Side-chain replacements in a nanobody against TusB

The starting design was a 121-residue nanobody (VHH) that the modelling could not settle into any reliable position on its target, the protein TusB from Enterobacterales. All structures and outcomes here were predicted by computer, and none was measured.

Target sequence: MLHTLRHSPFQCDFSALLRMLGPDDDLLMLEDGVIAALSATESLRALQASGAALFALGDDLVARGLSRYIPVEIRLVDYNGFVALAVKNPQQMVW

Starting nanobody: QVQLVESGGGLVQPGGSLRLSCAASGIDGDIYYMGWYRQAPGKQRELVARSYSESFINYADSVKGRFTISRDNDKSTVYLQMNSLKPEDTAVYYCNIDWVDTEGGGILDSWGQGTQVTVSS

In silico complex, binder last:
Amino acid sequence: MLHTLRHSPFQCDFSALLRMLGPDDDLLMLEDGVIAALSATESLRALQASGAALFALGDDLVARGLSRYIPVEIRLVDYNGFVALAVKNPQQMVW
Amino acid sequence: QVQLVESGGGLVQPGGSLRLSCAASGIDGDIYYMGWYRQAPGKQRELVARSYSESFINYADSVKGRFTISRDNDKSTVYLQMNSLKPEDTAVYYCNIDWVDTEGGGILDSWGQGTQVTVSS
Repeated sequence: MLHTLRHSPFQCDFSALLRMLGPDDDLLMLEDGVIAALSATESLRALQASGAALFALGDDLVARGLSRYIPVEIRLVDYNGFVALAVKNPQQMVW
Repeated sequence: QVQLVESGGGLVQPGGSLRLSCAASGIDGDIYYMGWYRQAPGKQRELVARSYSESFINYADSVKGRFTISRDNDKSTVYLQMNSLKPEDTAVYYCNIDWVDTEGGGILDSWGQGTQVTVSS
């Protein structure tokens, strides 16, 4: 399943997201959701523990001035990459 | 068929320099990351440097200030300028790309076969 996180982990039910994420899922962080991808955060550690593949929209990080704080474990993609994730996953959940 | 061709490895004395090159071909889609990983005998493969764009470049702490990554997107080629080389930089260096297959193949990664860098007196 593709999960899209559009809100900061402090402004959504992040615990519910973590409960639903598993090793067969893809998570794409975009808009304010890219805050969850920042190095040395508890949100990042929790996401990494889920076993899900972790992606972030690179343009949303650039727009927020966060480019220096992204750990190597997060794969950056563009909108074509978002489309590719959506094609791969027949089901999607928005957060 | 994706091919990554590395070059520029070799034997160099401590304090020396090398420039690695990697040319990607057979990509039907967009390349997101281009970068370099290395693996020393008995150790896990580790990130050296990778570039998403001009504004997104990651370096391992151990190489920061000594190594410089650059890309030529028109040639789908990534370079690693390695200066002030130390014996601990001795490893096989692998080119790596993250890319999307526009035919709906998802997000893919591809690896080169590696080039040996040896730093020894």

Residues are numbered sequentially along each chain, without an antibody numbering scheme. Every replacement was in the binder, and the contact partners named are the target's.

1. Tyr33 to Arg, in CDR1. The tyrosine had no dependable contacts. Against the starting design, the predicted binding advantage went to the start. The mutant also lacked a reliable position, so no contact could explain the drop.

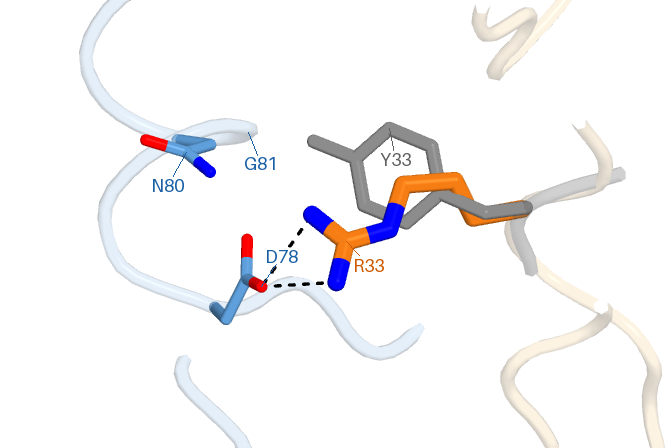
Tyr33 to Arg near target Asp78, Asn80 and Gly81, with the old binder laid onto the new pose (old side chain gray, new orange, target residues blue). Dashes in these pictures mark polar contacts in a single prediction; the text counts only contacts that most of the models share.

2. Tyr33 to Glu, at the same unplaced tyrosine. This replacement was predicted to tighten binding, and the mutant became the best design so far. The binder now had a defined position, although Glu33 only grazed Leu76. Since arginine had done worse, negative charge may have suited the area near the target's Arg75, but no salt bridge from Glu33 appeared.

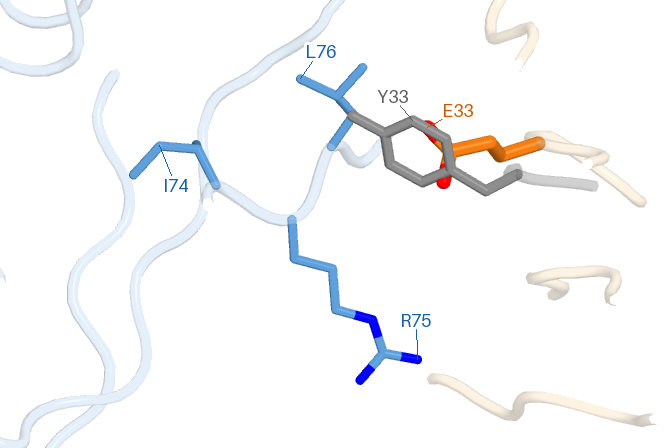
Tyr33 to Glu, with target Ile74, Arg75 and Leu76.

3. Phe56 to Leu, in CDR2. The ring had rested against Gly58, Leu61, Val62, Ser67, Ile70 and Leu76, a largely nonpolar patch. The replacement had essentially no predicted effect and was not kept. Leucine retained all these partners except Ile70, and binder Asn58 lost a hydrogen bond to the Ser67 backbone. A smaller hydrophobic group apparently covered the patch adequately.

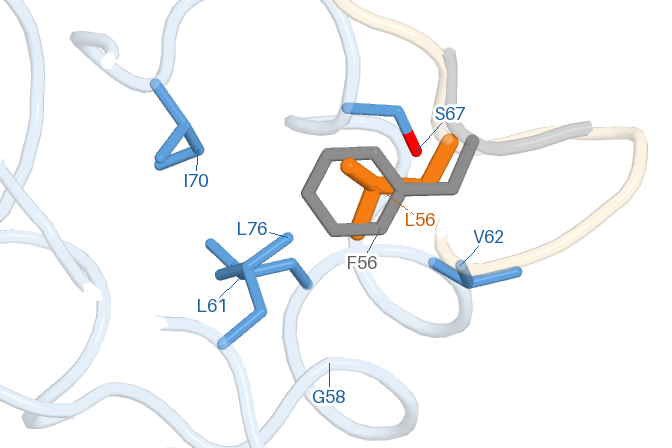
Phe56 to Leu, with target Gly58, Leu61, Val62, Ser67, Ile70 and Leu76.

4. Asp30 to Ser and Tyr52 to Arg. Asp30 had hydrogen-bonded to Asn80. Tyr52 had lain against Gly58, Asp59, Leu76, Val77 and Asp78, hydrogen-bonding to Asp59 and its backbone. The mutant was expected to bind less avidly. Its position became uncertain, perhaps through loss of the well-embedded ring, though the two replacements could not be separated.

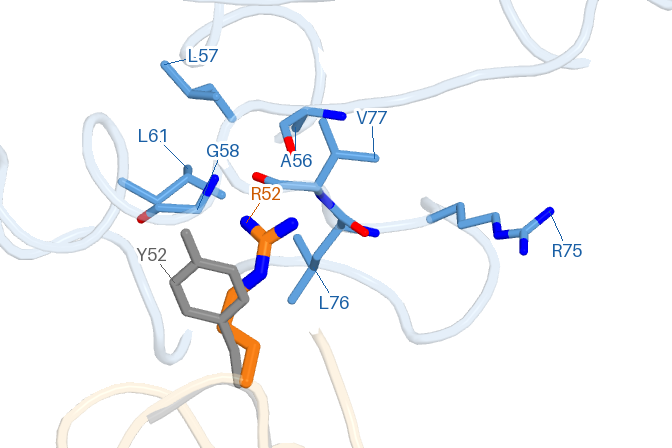
Tyr52 to Arg, laid onto the earlier design's pose, near target Gly58, Leu61, Leu76 and Val77.

5. Gly106 to Ser, in CDR3. The glycine had only brushed Ala84. In predicted binding, the mutant tied with the best design so far and was set aside. Serine made the same faint contact, so its hydroxyl seemed to add nothing.

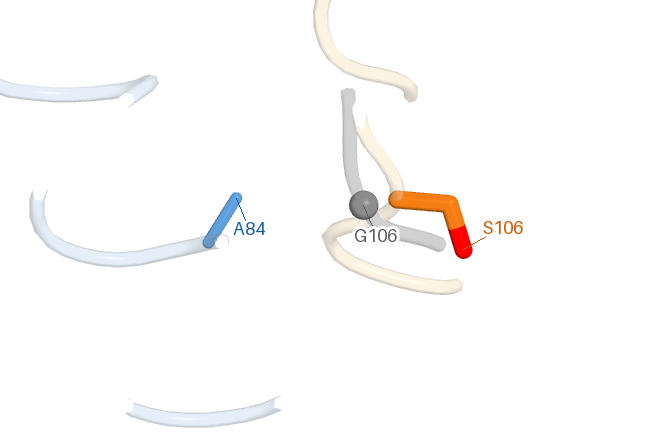
Gly106 to Ser, with target Ala84.

6. Phe56 to Ser. The ring had covered the nonpolar patch around Leu61 and Leu76. Modelling pointed to weaker binding. The binder no longer docked reliably, probably because serine was too small and polar to cover that surface.

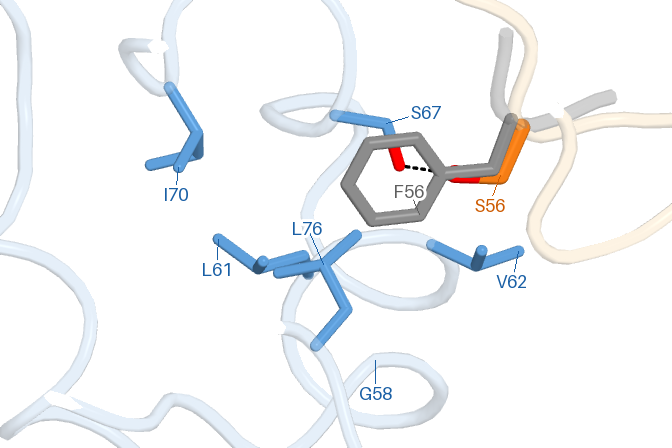
Phe56 to Ser, with target Leu61, Val62, Ile70 and Leu76.

7. Arg50 to Lys and Phe56 to Leu. Arg50 had touched Val72 and Leu76 and hydrogen-bonded to the backbone of Pro71 and Ile74, while Phe56 occupied its patch. The pair had no real predicted effect and was not kept. Lys50 bonded to the backbone of Val72 and Ile74, and Leu56 again missed Ile70. Each substitute apparently preserved the essential chemistry, while nearby contacts were both gained and lost.

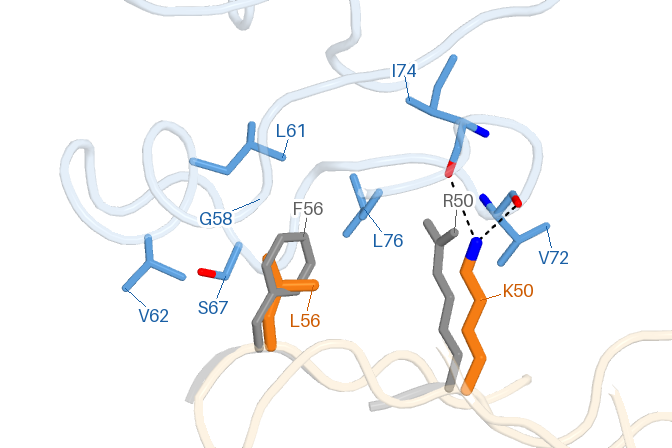
Arg50 to Lys and Phe56 to Leu, with target Leu61, Val62, Val72, Ile74 and Leu76.

8. Ser55 to Leu, in CDR2. The serine's backbone had hydrogen-bonded to Ser67. The mutant was predicted to bind less avidly. It had no dependable placement, which suggested that added bulk disturbed the loop beside the binder's Phe56.

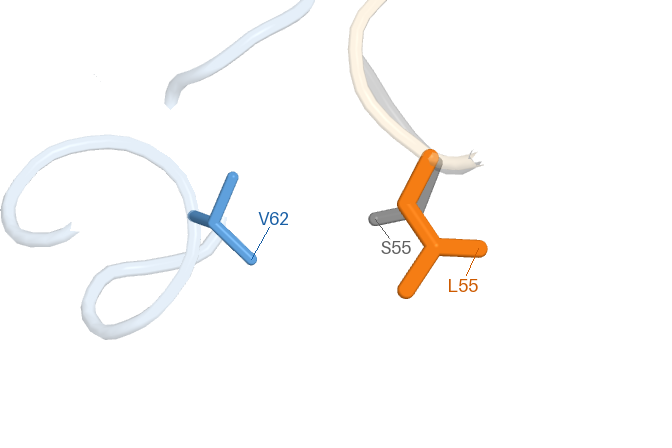
Ser55 to Leu, with target Val62.

9. Phe56 to Tyr. The ring had contacted the patch that included Leu61, Val62 and Ile70. The computed comparison favored the best design so far. The mutant could not be placed with confidence, possibly because the extra hydroxyl found neither room nor a partner there.

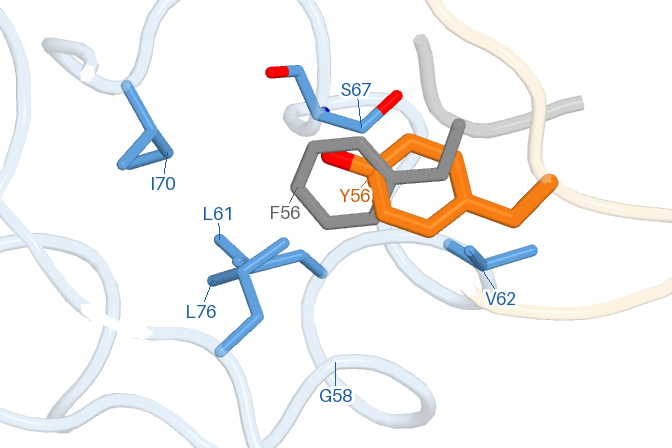
Phe56 to Tyr, with target Leu61, Val62, Ile70 and Leu76.

10. Val100 to Thr, in CDR3. The valine had leaned against Asn80. Predicted binding became much tighter, and this mutant became the best design so far. Thr100 only skimmed Ala84, but binder Tyr32 gained hydrogen bonds to Asp78 and the Gly81 backbone, while binder Tyr52 lost one to Asp59. A polar group of similar size may have let the loops settle better, though threonine's own contacts did not explain so large a gain.

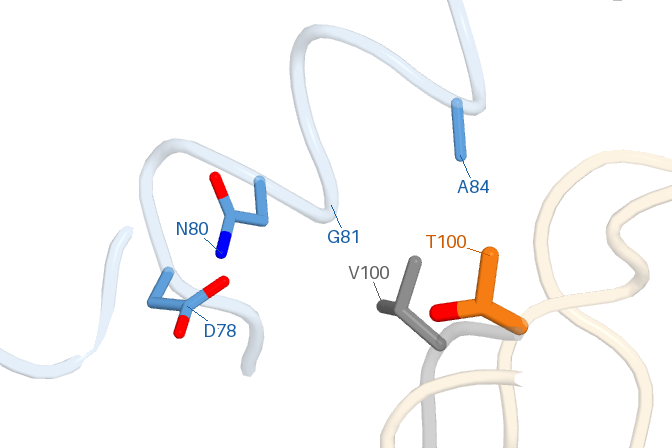
Val100 to Thr, with target Asp78, Asn80, Gly81 and Ala84.

11. Tyr32 to His and Asp98 to Glu. Tyr32 had contacted Val77, Asp78 and Gly81, and Asp98 had formed a salt bridge with Arg75. The pair was unfavorable in the prediction. His32 still hydrogen-bonded to Asp78 but lost Gly81, and Glu98 kept the salt bridge. Binder Tyr52 and Ile107 lost hydrogen bonds to the Val77 backbone and Arg75, respectively, so either replacement may have disturbed the fit along that strand.

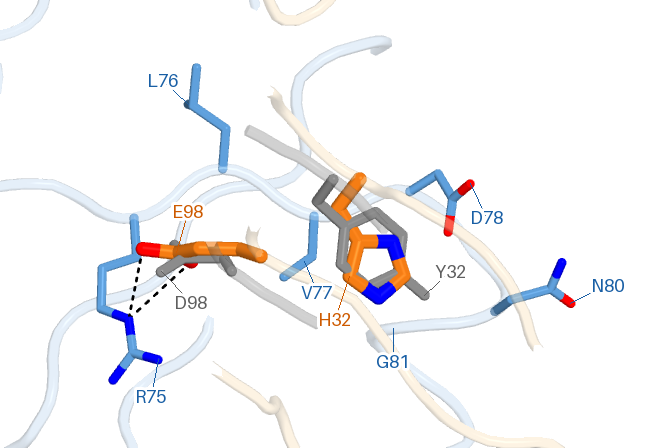
Tyr32 to His and Asp98 to Glu, with target Arg75, Val77, Asp78 and Gly81.

12. Tyr32 to Leu and Gly104 to Ile. Tyr32 had touched Val77 and hydrogen-bonded to Asp78 and Gly81, while Gly104 had grazed Val87 and Lys88. The mutant was expected to bind more avidly and became the best design so far. Leu32 contacted only Val77, and Ile104 remained peripheral. Binder Tyr52 regained its bond to Asp59, and binder Asp30 no longer sat close to the like-charged target Asp78. These shifts may have helped, but neither replacement could take sole credit.

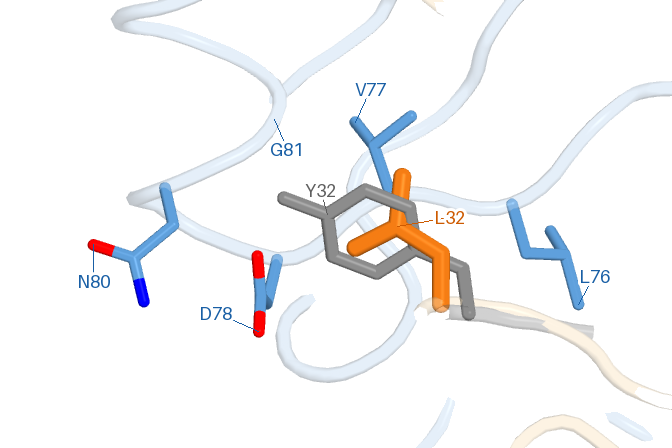
Tyr32 to Leu, with target Val77, Asp78 and Gly81.

13. Phe56 to Leu and Gly105 to Ile. Phe56 had covered its patch, and Gly105 had lightly touched Ala84, Val87 and Lys88. Predicted binding fell far behind the best design so far. Leu56 missed Ile70, Ile105 grazed only Lys88, and binder Gly106 lost its backbone hydrogen bond with Ala84. Because Leu56 had been tolerated earlier, distortion of CDR3 by isoleucine was the likelier cause, though it was not tested alone.

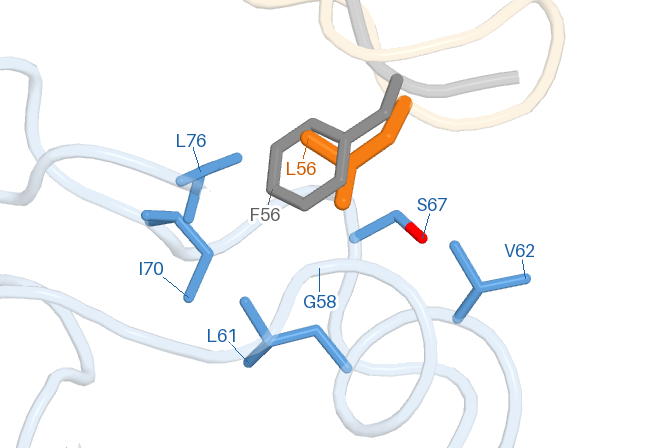
Phe56 to Leu, with target Leu61, Val62, Ile70 and Leu76.

14. Leu32 to Asn and Tyr52 to Phe. Leu32 had rested on Val77, and Tyr52 had touched Gly58, Leu76 and Val77 while hydrogen-bonding to Asp59. The computed binding was much weaker. Asn32 still met Val77, and Phe52 kept the ring contacts but lost the hydrogen bond. Either that loss or the polar amide beside Val77 could have been responsible.

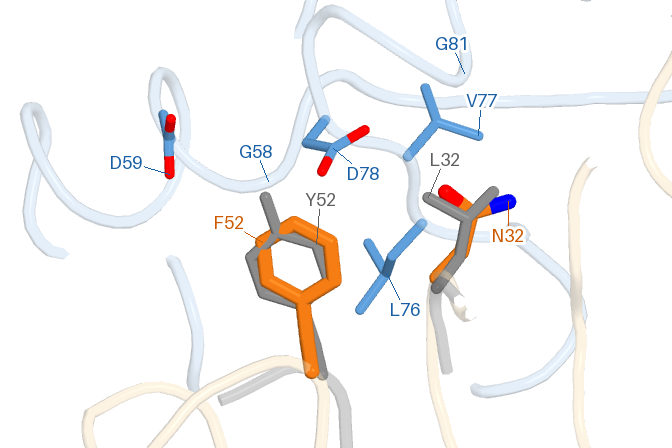
Leu32 to Asn and Tyr52 to Phe, with target Gly58, Asp59, Leu76 and Val77.

15. Leu32 to Asn and Phe56 to Leu. The old residues had contacted Val77 and the nonpolar patch, respectively. The pair was predicted to be strongly unfavorable. Leu56 missed Leu61 and Ile70, binder Thr100 left Ala84, and binder Ile107 left Arg75. Suspicion fell on Asn32, which this mutant shared with the previous one.

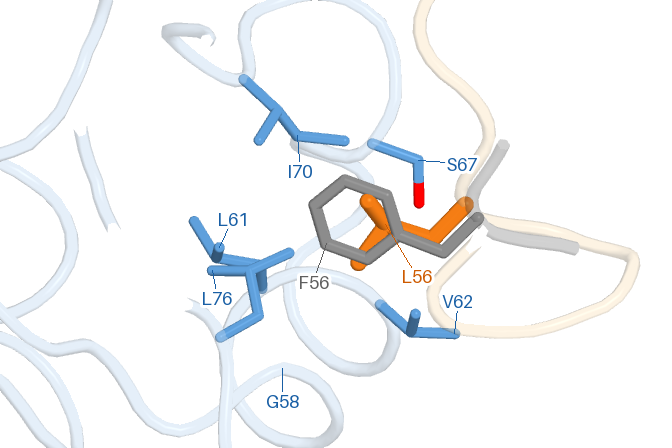
Phe56 to Leu, with target Leu61, Val62, Ser67, Ile70 and Leu76.

16. Tyr52 to Trp and Asn58 to Tyr. Tyr52 had combined ring contacts with its bond to Asp59, while Asn58 had just reached Ile70 and Val72. The mutant was expected to bind much as before and was not kept. Trp52 lost the bond but added contact with Asp78, Tyr58 settled against Val72, and binder Asp30 again neared Asp78. Extra contact surface may have offset the lost bond and the charge repulsion.

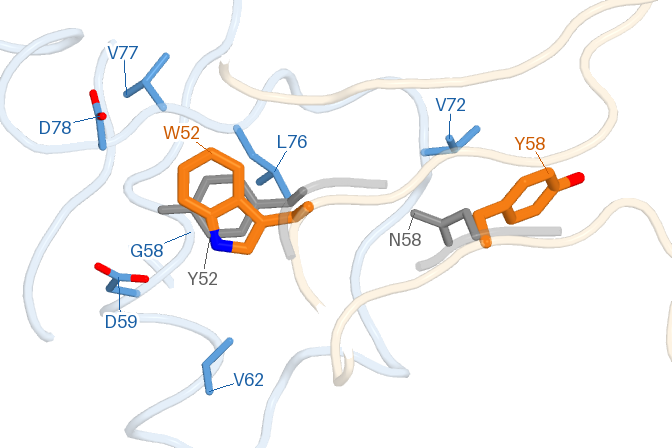
Tyr52 to Trp and Asn58 to Tyr, with target Gly58, Asp59, Val72, Leu76 and Asp78.

17. Leu32 to Asn, alone. The leucine had lain against Val77. The predicted advantage went by a wide margin to the best design so far. Asn32 still touched Val77, but binder Thr100 lost Ala84. A small polar amide probably made a poor partner for valine, and this replacement could by itself account for the large drops in mutants 14 and 15.

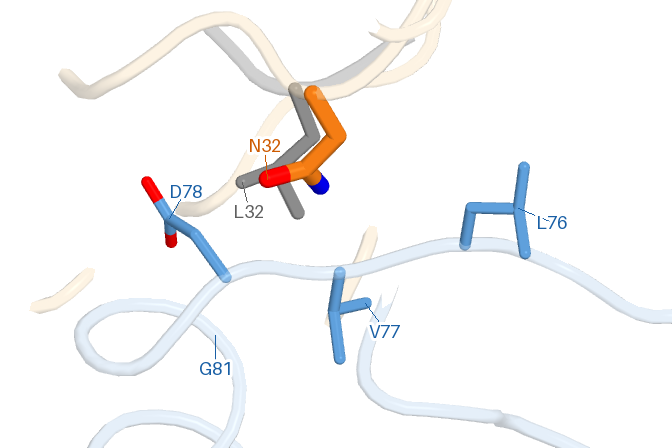
Leu32 to Asn, with target Leu76, Val77, Asp78 and Gly81.

The best design overall was mutant 12, carrying Tyr32 to Leu, Tyr33 to Glu, Val100 to Thr and Gly104 to Ile. It had a confidently modelled interface and was predicted to bind far better than the start.

Final nanobody: QVQLVESGGGLVQPGGSLRLSCAASGIDGDILEMGWYRQAPGKQRELVARSYSESFINYADSVKGRFTISRDNDKSTVYLQMNSLKPEDTAVYYCNIDWTDTEIGGILDSWGQGTQVTVSS

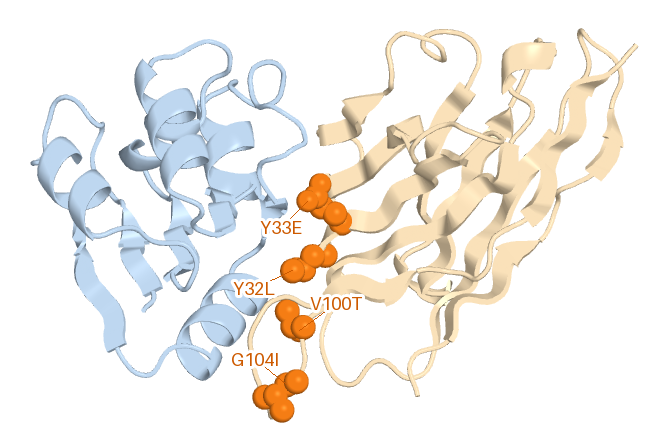
The final complex, with the target pale blue, the binder pale orange and the side chains that differ from the start as orange spheres.

For this target, the predictions favored nonpolar cover of the strand around Leu76 and Val77 and its neighboring surfaces. Binder position 56 needed a hydrophobic group, Phe or, in the earlier designs, Leu, for the patch around target Leu61 and Val62. Leu32 and an aromatic ring at 52 covered target Val77, Leu47 and Arg50 met target Val72, and Ile107 lay among target Phe55, Arg75, Val77, Gly81 and Leu85.

Polar contacts framed this core: binder Glu33 with the Leu76 backbone, Asp98 with Arg75, Tyr52 with Asp59, Asp30 with Asn80, and the Gly106 backbone with Ala84. Threonine was strongly preferred to valine at binder position 100. The predictions argued against Asn at 32, Arg at 33, Leu at 55, and Ser or Tyr at 56. Less certainly, since each came with a second replacement, they also disfavored Arg at 52 and a bulky side chain at 105.